The target was phosphoribosylglycinamide formyltransferase from Negativicutes.

Target sequence, possibly a single domain: MTGEELALEIRKLLLIEGNISETQAAKLIGMSQQNFSQKLKSGTLRYSEVNKLLNALGYEITWNKTKSPNND

Starting antibody Fv, numbered sequentially along each chain: VH: QVQLKESGPGLVAPSQSLSITCTVSGFSLTRYGVHWVRQPPGKGLEWLGVIWSDGDTAYNSALMSRLSINRDNSKSQVFLKLNSLQTDDTAIYYCARDDYRRSLALDYWGQGTLVTVSA VL: DIQMTQSPASLSASVGETVTITCRASENINRFLAWYQHKQGKSPQLLVYNANNLEEGVPSRFSGSGSGTQFSLKINSLQPEDFGSYYCQHILGQPYTFGGGTKLEIK

Predicted starting complex, target first:
Amino acid sequence: MTGEELALEIRKLLLIEGNISETQAAKLIGMSQQNFSQKLKSGTLRYSEVNKLLNALGYEITWNKTKSPNND
Amino acid sequence: QVQLKESGPGLVAPSQSLSITCTVSGFSLTRYGVHWVRQPPGKGLEWLGVIWSDGDTAYNSALMSRLSINRDNSKSQVFLKLNSLQTDDTAIYYCARDDYRRSLALDYWGQGTLVTVSA
Amino acid sequence: DIQMTQSPASLSASVGETVTITCRASENINRFLAWYQHKQGKSPQLLVYNANNLEEGVPSRFSGSGSGTQFSLKINSLQPEDFGSYYCQHILGQPYTFGGGTKLEIK
Repeated sequence: MTGEELALEIRKLLLIEGNISETQAAKLIGMSQQNFSQKLKSGTLRYSEVNKLLNALGYEITWNKTKSPNND
Repeated sequence: QVQLKESGPGLVAPSQSLSITCTVSGFSLTRYGVHWVRQPPGKGLEWLGVIWSDGDTAYNSALMSRLSINRDNSKSQVFLKLNSLQTDDTAIYYCARDDYRRSLALDYWGQGTLVTVSA
Repeated sequence: DIQMTQSPASLSASVGETVTITCRASENINRFLAWYQHKQGKSPQLLVYNANNLEEGVPSRFSGSGSGTQFSLKINSLQPEDFGSYYCQHILGQPYTFGGGTKLEIK
């Protein structure tokens, strides 16, 4: 997943979670709307920024170790 | 079990500084933000500031020139400092945890500590 | 900063009645609103987050509603333990401002 593909997924999530504007999303993470828009457009959001946004929406970022291909 | 507990000086003179310690247990400061809220006598709740899980801070704009929030993750402690005290800084001071499962609403609160600013 | 205007400032009601407390935001805060109960001598307690999600352990007679700029907390079939103060808070972003509060007194 590229940064631009992640930005698209974030825009979809903002729509699904109640048509949240980019201005509101920027406020959720303490960022100016201009900076947030620029980072979305360029795909340069940092992990901490994505995590804070997702947490404010009620999501957490997790890692799931895959099962061994030889075991179920 | 999640717990927060404030420890403060009780009585402080005007123009001095207030220091309050919030000691937390049952969660890590690296995963949850901690907010400070106060209630002056006979008045409502006033948000003071937050220290986020990444250590970044934000403050109430009316107080930000006098207010700082720091932490020591290894001691599970968050510190509030308020300088240049006035009598209207008299309040019960609370620390509270935000929770990502509740979209950062404040799910656990300390018991509060009363601070009286009096000559 | 976003201002939260809460009404009424005080309210008296009898056990068994239904009461509604309202909160108005000075700008669109979407669903980013929480409700707290604060009884004298106790810590505040989270009741509702995201405008209408009931916190675990909170009785189902409590419910939140609204979005945008207008929000309500409803308490059905009021019980003696429900007396105290109620606060809304927007959780859209800093500063995380509280409403002025509503003192609920049981007749």

All structures and outcomes here are predictions, with no measured affinities behind them.

The first variant, heavy D54T with light E27H and N28Q, scored below the starting design. In CDR-L1, light Glu27 had formed a salt bridge with target Lys27, and light Asn28 had hydrogen-bonded to target Gln24. Heavy Asp54 had only grazed target Ser48. The variant could not be placed reliably, perhaps because those polar light-chain contacts were disturbed.

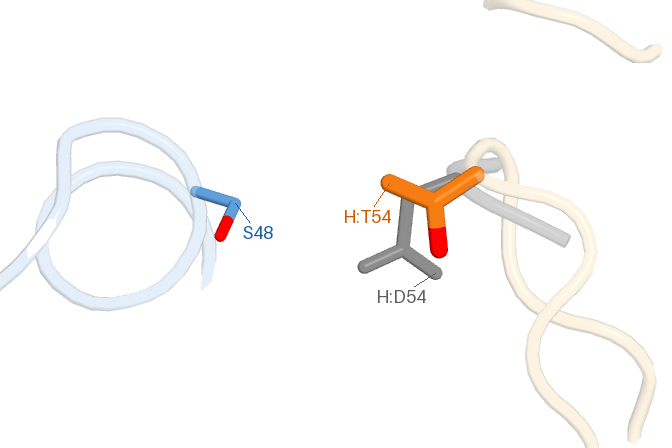
Heavy D54T overlaid on the earlier pose near target Ser48, with the old side chain gray, the new one orange and target residues blue. Dashes in these pictures mark polar contacts in a single prediction; the text counts only contacts that most of the models share.

Heavy Y100R and L106G, both in CDR-H3, were favored by the calculation and became the running best. Heavy Tyr100 had rested against target Asn55 and hydrogen-bonded to Glu60; arginine met that loop glutamate with a salt bridge. Heavy Asp54 also paired with target Lys52. Charge pairing plausibly helped, though L106G, which made no lasting contact, was not tested separately.

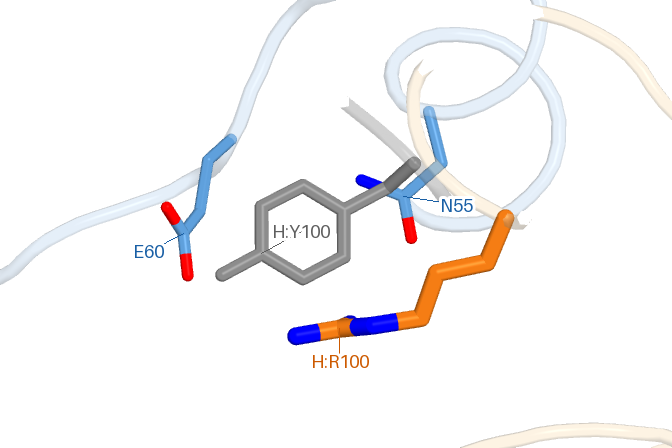
Heavy Y100R with target Asn55 and Glu60.

Heavy S103R with light N52A and P95H scored above the running best and was carried forward. Heavy Ser103 had only brushed target Ala56, whereas the long, positive arginine reached target Glu17, forming a salt bridge and a backbone hydrogen bond. Neither light replacement contacted the target steadily. Elsewhere, heavy Arg31 paired with target Glu60 and light Gln94 engaged target Leu28 and Gly30, while the heavy Asp54 bridge lapsed.

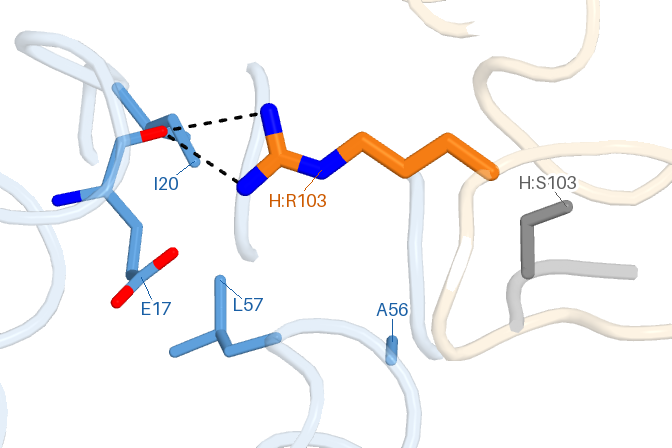
Heavy S103R among target Glu17, Ile20, Ala56 and Leu57.

The calculation disfavored heavy R101G and R103K with light I91G. Heavy Lys103 kept the charge but lost the hold on target Glu17, suggesting that arginine's reach and branched hydrogen-bonding tip mattered. Heavy position 101 also gave up its packing against target Gly58, and either glycine could have loosened its loop.

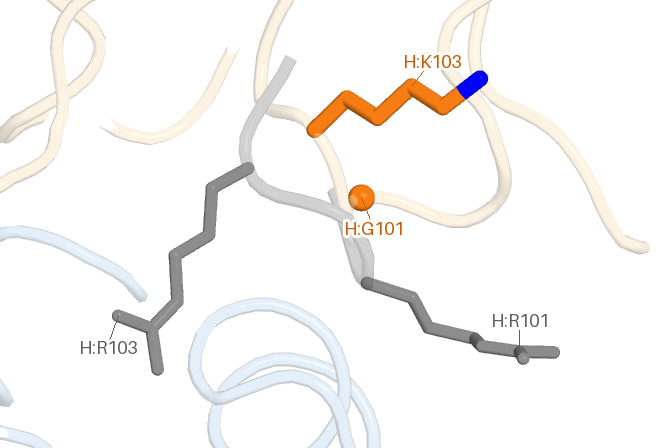
Heavy R101G and R103K, with the old binder overlaid on the new pose.

Light Y96L, alone in CDR-L3, scored above the running best and was kept. Neither side chain had lasting target contact, but heavy Asp54 regained target Lys52, heavy Arg101 settled against target Glu60, and light Asn30 bonded to the backbone of target Asn19. The smaller residue probably acted indirectly, by letting the loops resettle.

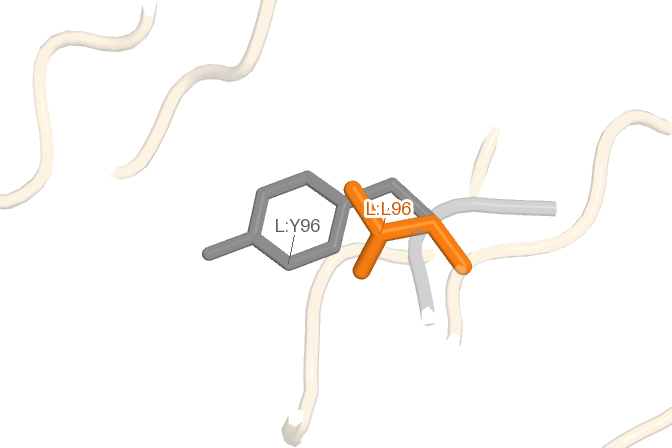
Light Y96L, with no target residue near enough to draw.

Light N28T with G93S scored below the running best. The amide of light Asn28 had hydrogen-bonded to target Gln24, which the shorter threonine only skimmed. Light Ser93 remained marginal beside target Lys27. The lost bond was a plausible cause, though removing a loop glycine may also have counted.

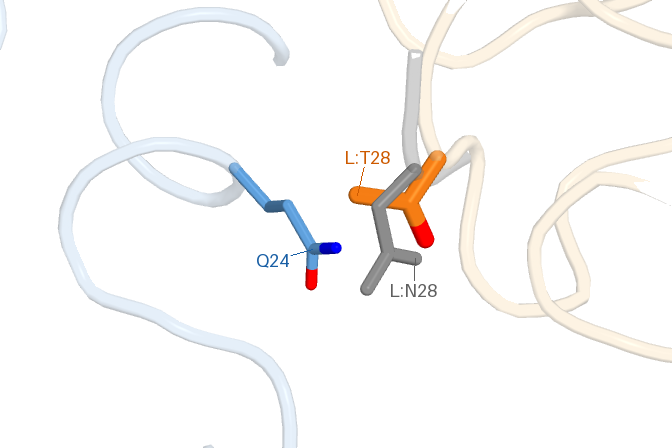
Light N28T beside target Gln24.

Light E27Y, L92N and Q94L were strongly disfavored. The binding mode became uncertain. These replacements removed the charge facing target Lys27, made polar the leucine lying against target Gln24, Lys27 and Leu28, and took away the amide bonded to that Leu28's backbone. Any of these could have contributed.

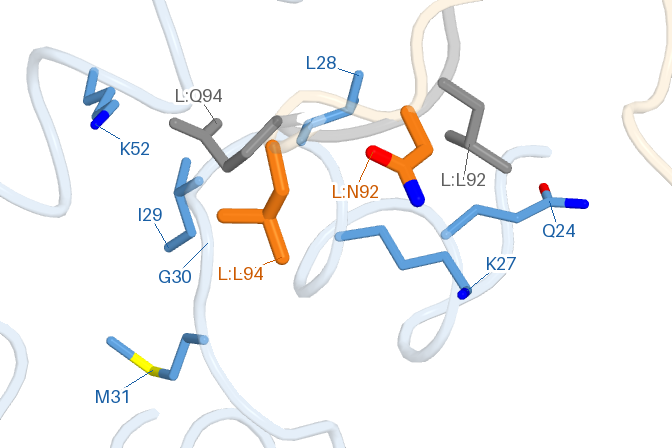
Light L92N and Q94L overlaid on the earlier pose, near target Gln24, Lys27, Leu28 and Gly30.

On its own, light I91S scored below the running best. Both residues made only glancing contact with target Leu28, but CDR-H3 contacts shifted. Heavy Arg103 lost its backbone bond to target Glu17 and leaned on Leu28 and Ala56, while heavy Arg101 stopped packing against target Asn55 and Glu60. The isoleucine may have been supporting that loop.

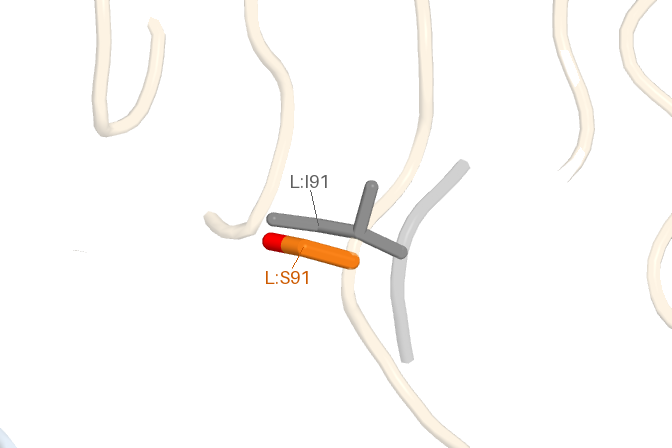
Light I91S, with no target residue in drawing range.

Heavy D98L with L104R scored about level with the running best and was not kept. Neither CDR-H3 position held a steady contact before or after. New bonds to the target backbone, from heavy Arg100 to Leu28 and light Gln94 to Lys27, brought no clear advantage.

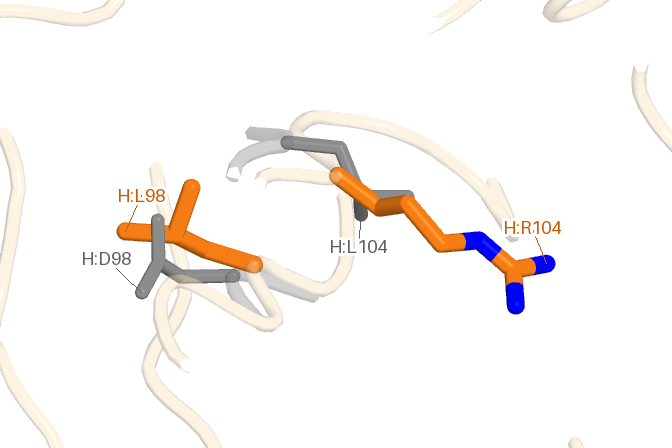
Heavy D98L and L104R, with no target residue close enough to show.

Heavy R100Y with R103D scored far below the running best and yielded no trustworthy pose. Heavy Arg100 had been only lightly touching target Asn55 and Ala56, whereas heavy Arg103 had gripped target Glu17. Aspartate there would face a like charge, making repulsion the likelier explanation.

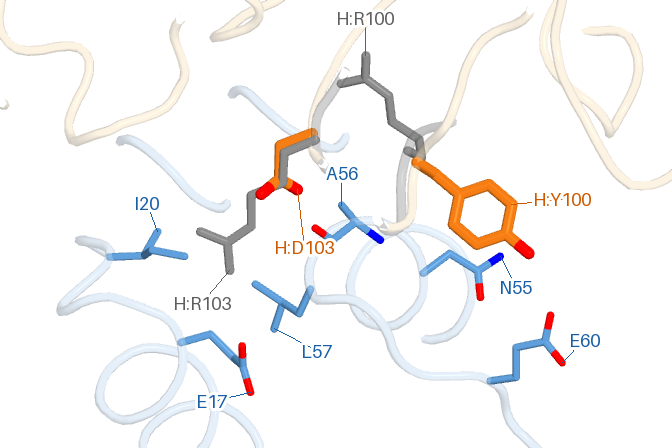
Heavy R100Y and R103D overlaid on the earlier pose, near target Glu17, Asn55, Ala56 and Glu60.

With heavy D98L alone, the calculation showed no real preference, and the running best stood. The position stayed clear of the target. Heavy Arg100 gained packing against target Asn55, Gly58 and Glu60 as heavy Arg101 lost its hold on Asn55 and Glu60, apparently an even trade.

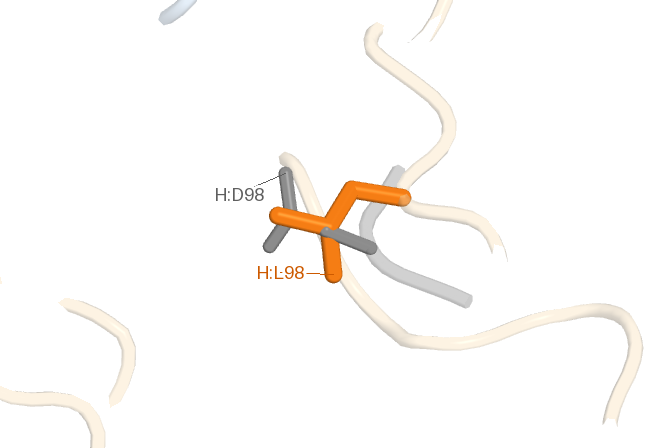
Heavy D98L, with no target residue nearby to draw.

Heavy R103D with light N30D and L92A was heavily disfavored. No dependable complex emerged. Besides reversing the charge opposite target Glu17, it shrank light Leu92 and removed the hydrogen-bond donor of light Asn30, which had bonded to target Gln24 and the backbone of Gly18 and Asn19. Their separate costs were unresolved.

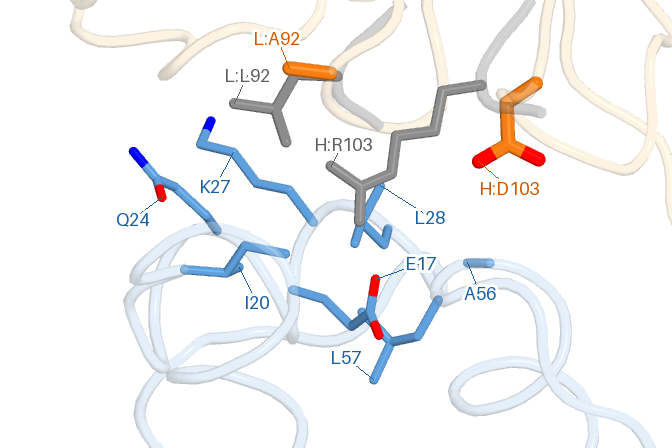
Heavy R103D and light L92A overlaid on the earlier pose, near target Glu17, Gln24, Lys27 and Leu28.

Light I29P and L92G also scored far below the running best, leaving the pose in doubt. Glycine removed the side chain covering target Gln24, Lys27 and Leu28. Light Ile29 had scarcely met target Gln24, but proline could have distorted CDR-L1.

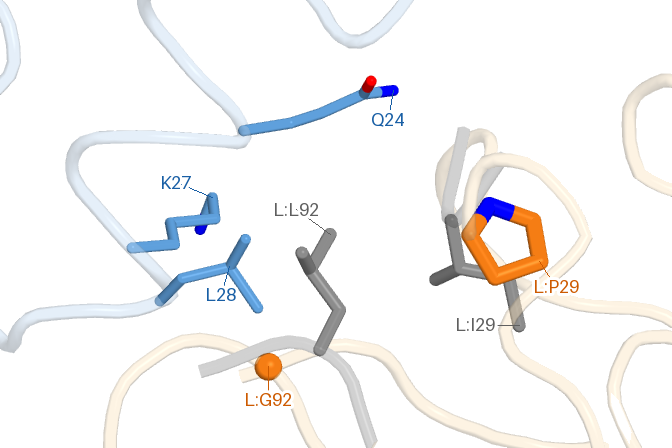
Light L92G and I29P overlaid on the earlier pose, beside target Gln24, Lys27 and Leu28.

Heavy D98L and L104R together with light I91S scored above the running best and replaced it. Heavy Arg104 now hydrogen-bonded to the backbone of target Leu28, and heavy Arg100 bonded to target Asn55 as heavy Arg101 withdrew from Asn55 and Glu60. Heavy Leu98 made no steady contact, and light Ser91 still just grazed target Leu28. Since the heavy pair had been neutral and I91S alone disfavored, the gain depended on the combination; perhaps serine made room for Arg104.

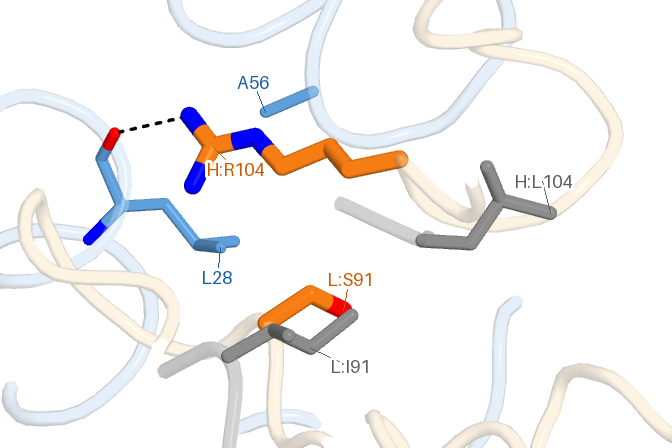
Heavy L104R and light I91S near target Leu28 and Ala56.

Heavy R31K with light L92T was disfavored. In CDR-H1, lysine preserved the salt bridge to target Glu60. Light Thr92 made a backbone-to-backbone bond with target Leu28 but lacked leucine's packing, and light Asn30 lost its bond to target Gln24. Reduced hydrophobic contact seemed the more probable cause.

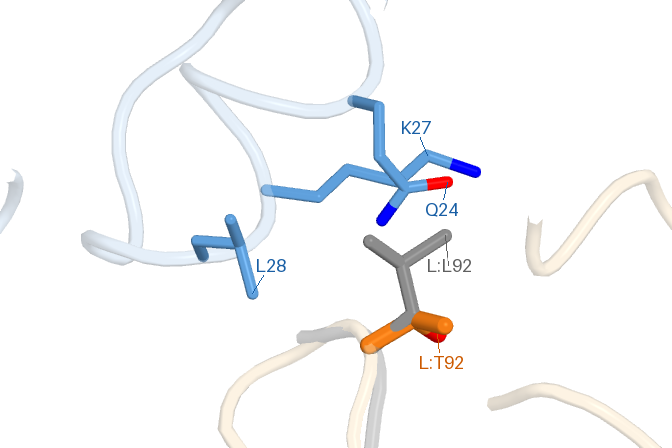
Light L92T beside target Gln24, Lys27 and Leu28.

The overall best carried heavy D98L, Y100R, S103R, L104R and L106G with light N52A, I91S, P95H and Y96L. It scored far above the start, with a confidently predicted interface.

Final sequence: VH: QVQLKESGPGLVAPSQSLSITCTVSGFSLTRYGVHWVRQPPGKGLEWLGVIWSDGDTAYNSALMSRLSINRDNSKSQVFLKLNSLQTDDTAIYYCARLDRRRRRAGDYWGQGTLVTVSA VL: DIQMTQSPASLSASVGETVTITCRASENINRFLAWYQHKQGKSPQLLVYNAANLEEGVPSRFSGSGSGTQFSLKINSLQPEDFGSYYCQHSLGQHLTFGGGTKLEIK

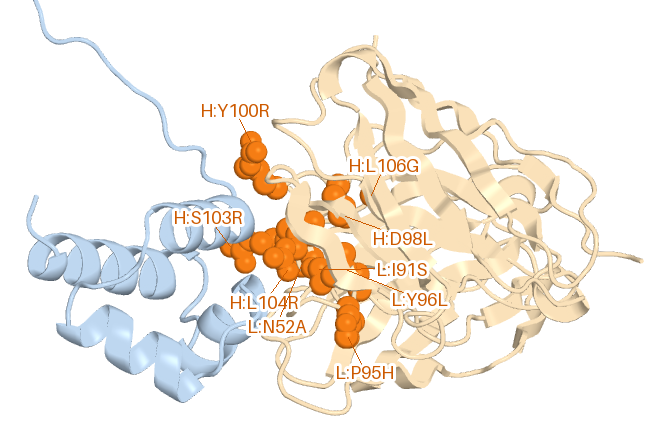
The final complex, with the target pale blue, the binder pale orange and side chains differing from the start as orange spheres.

The predictions favored matching the target's charges: arginine at heavy 103 for Glu17, arginine at heavy 100 and a basic residue at heavy 31 for Glu60, aspartates at heavy 54 and 56 for Lys52, and glutamate at light 27 for Lys27. Around target Ile20 and Leu28 they favored hydrophobic bulk from light Phe32 and Leu92, bordered by the hydrogen-bonding amides of light Asn28, Asn30 and Gln94. Heavy Arg104 was favored only alongside heavy Leu98 and light Ser91, while light Leu96 helped without direct contact. The replacements to avoid, each judged only in combination, were aspartate or lysine at heavy 103, smaller or polar residues at light 92, and changes to the polar CDR-L1 contacts.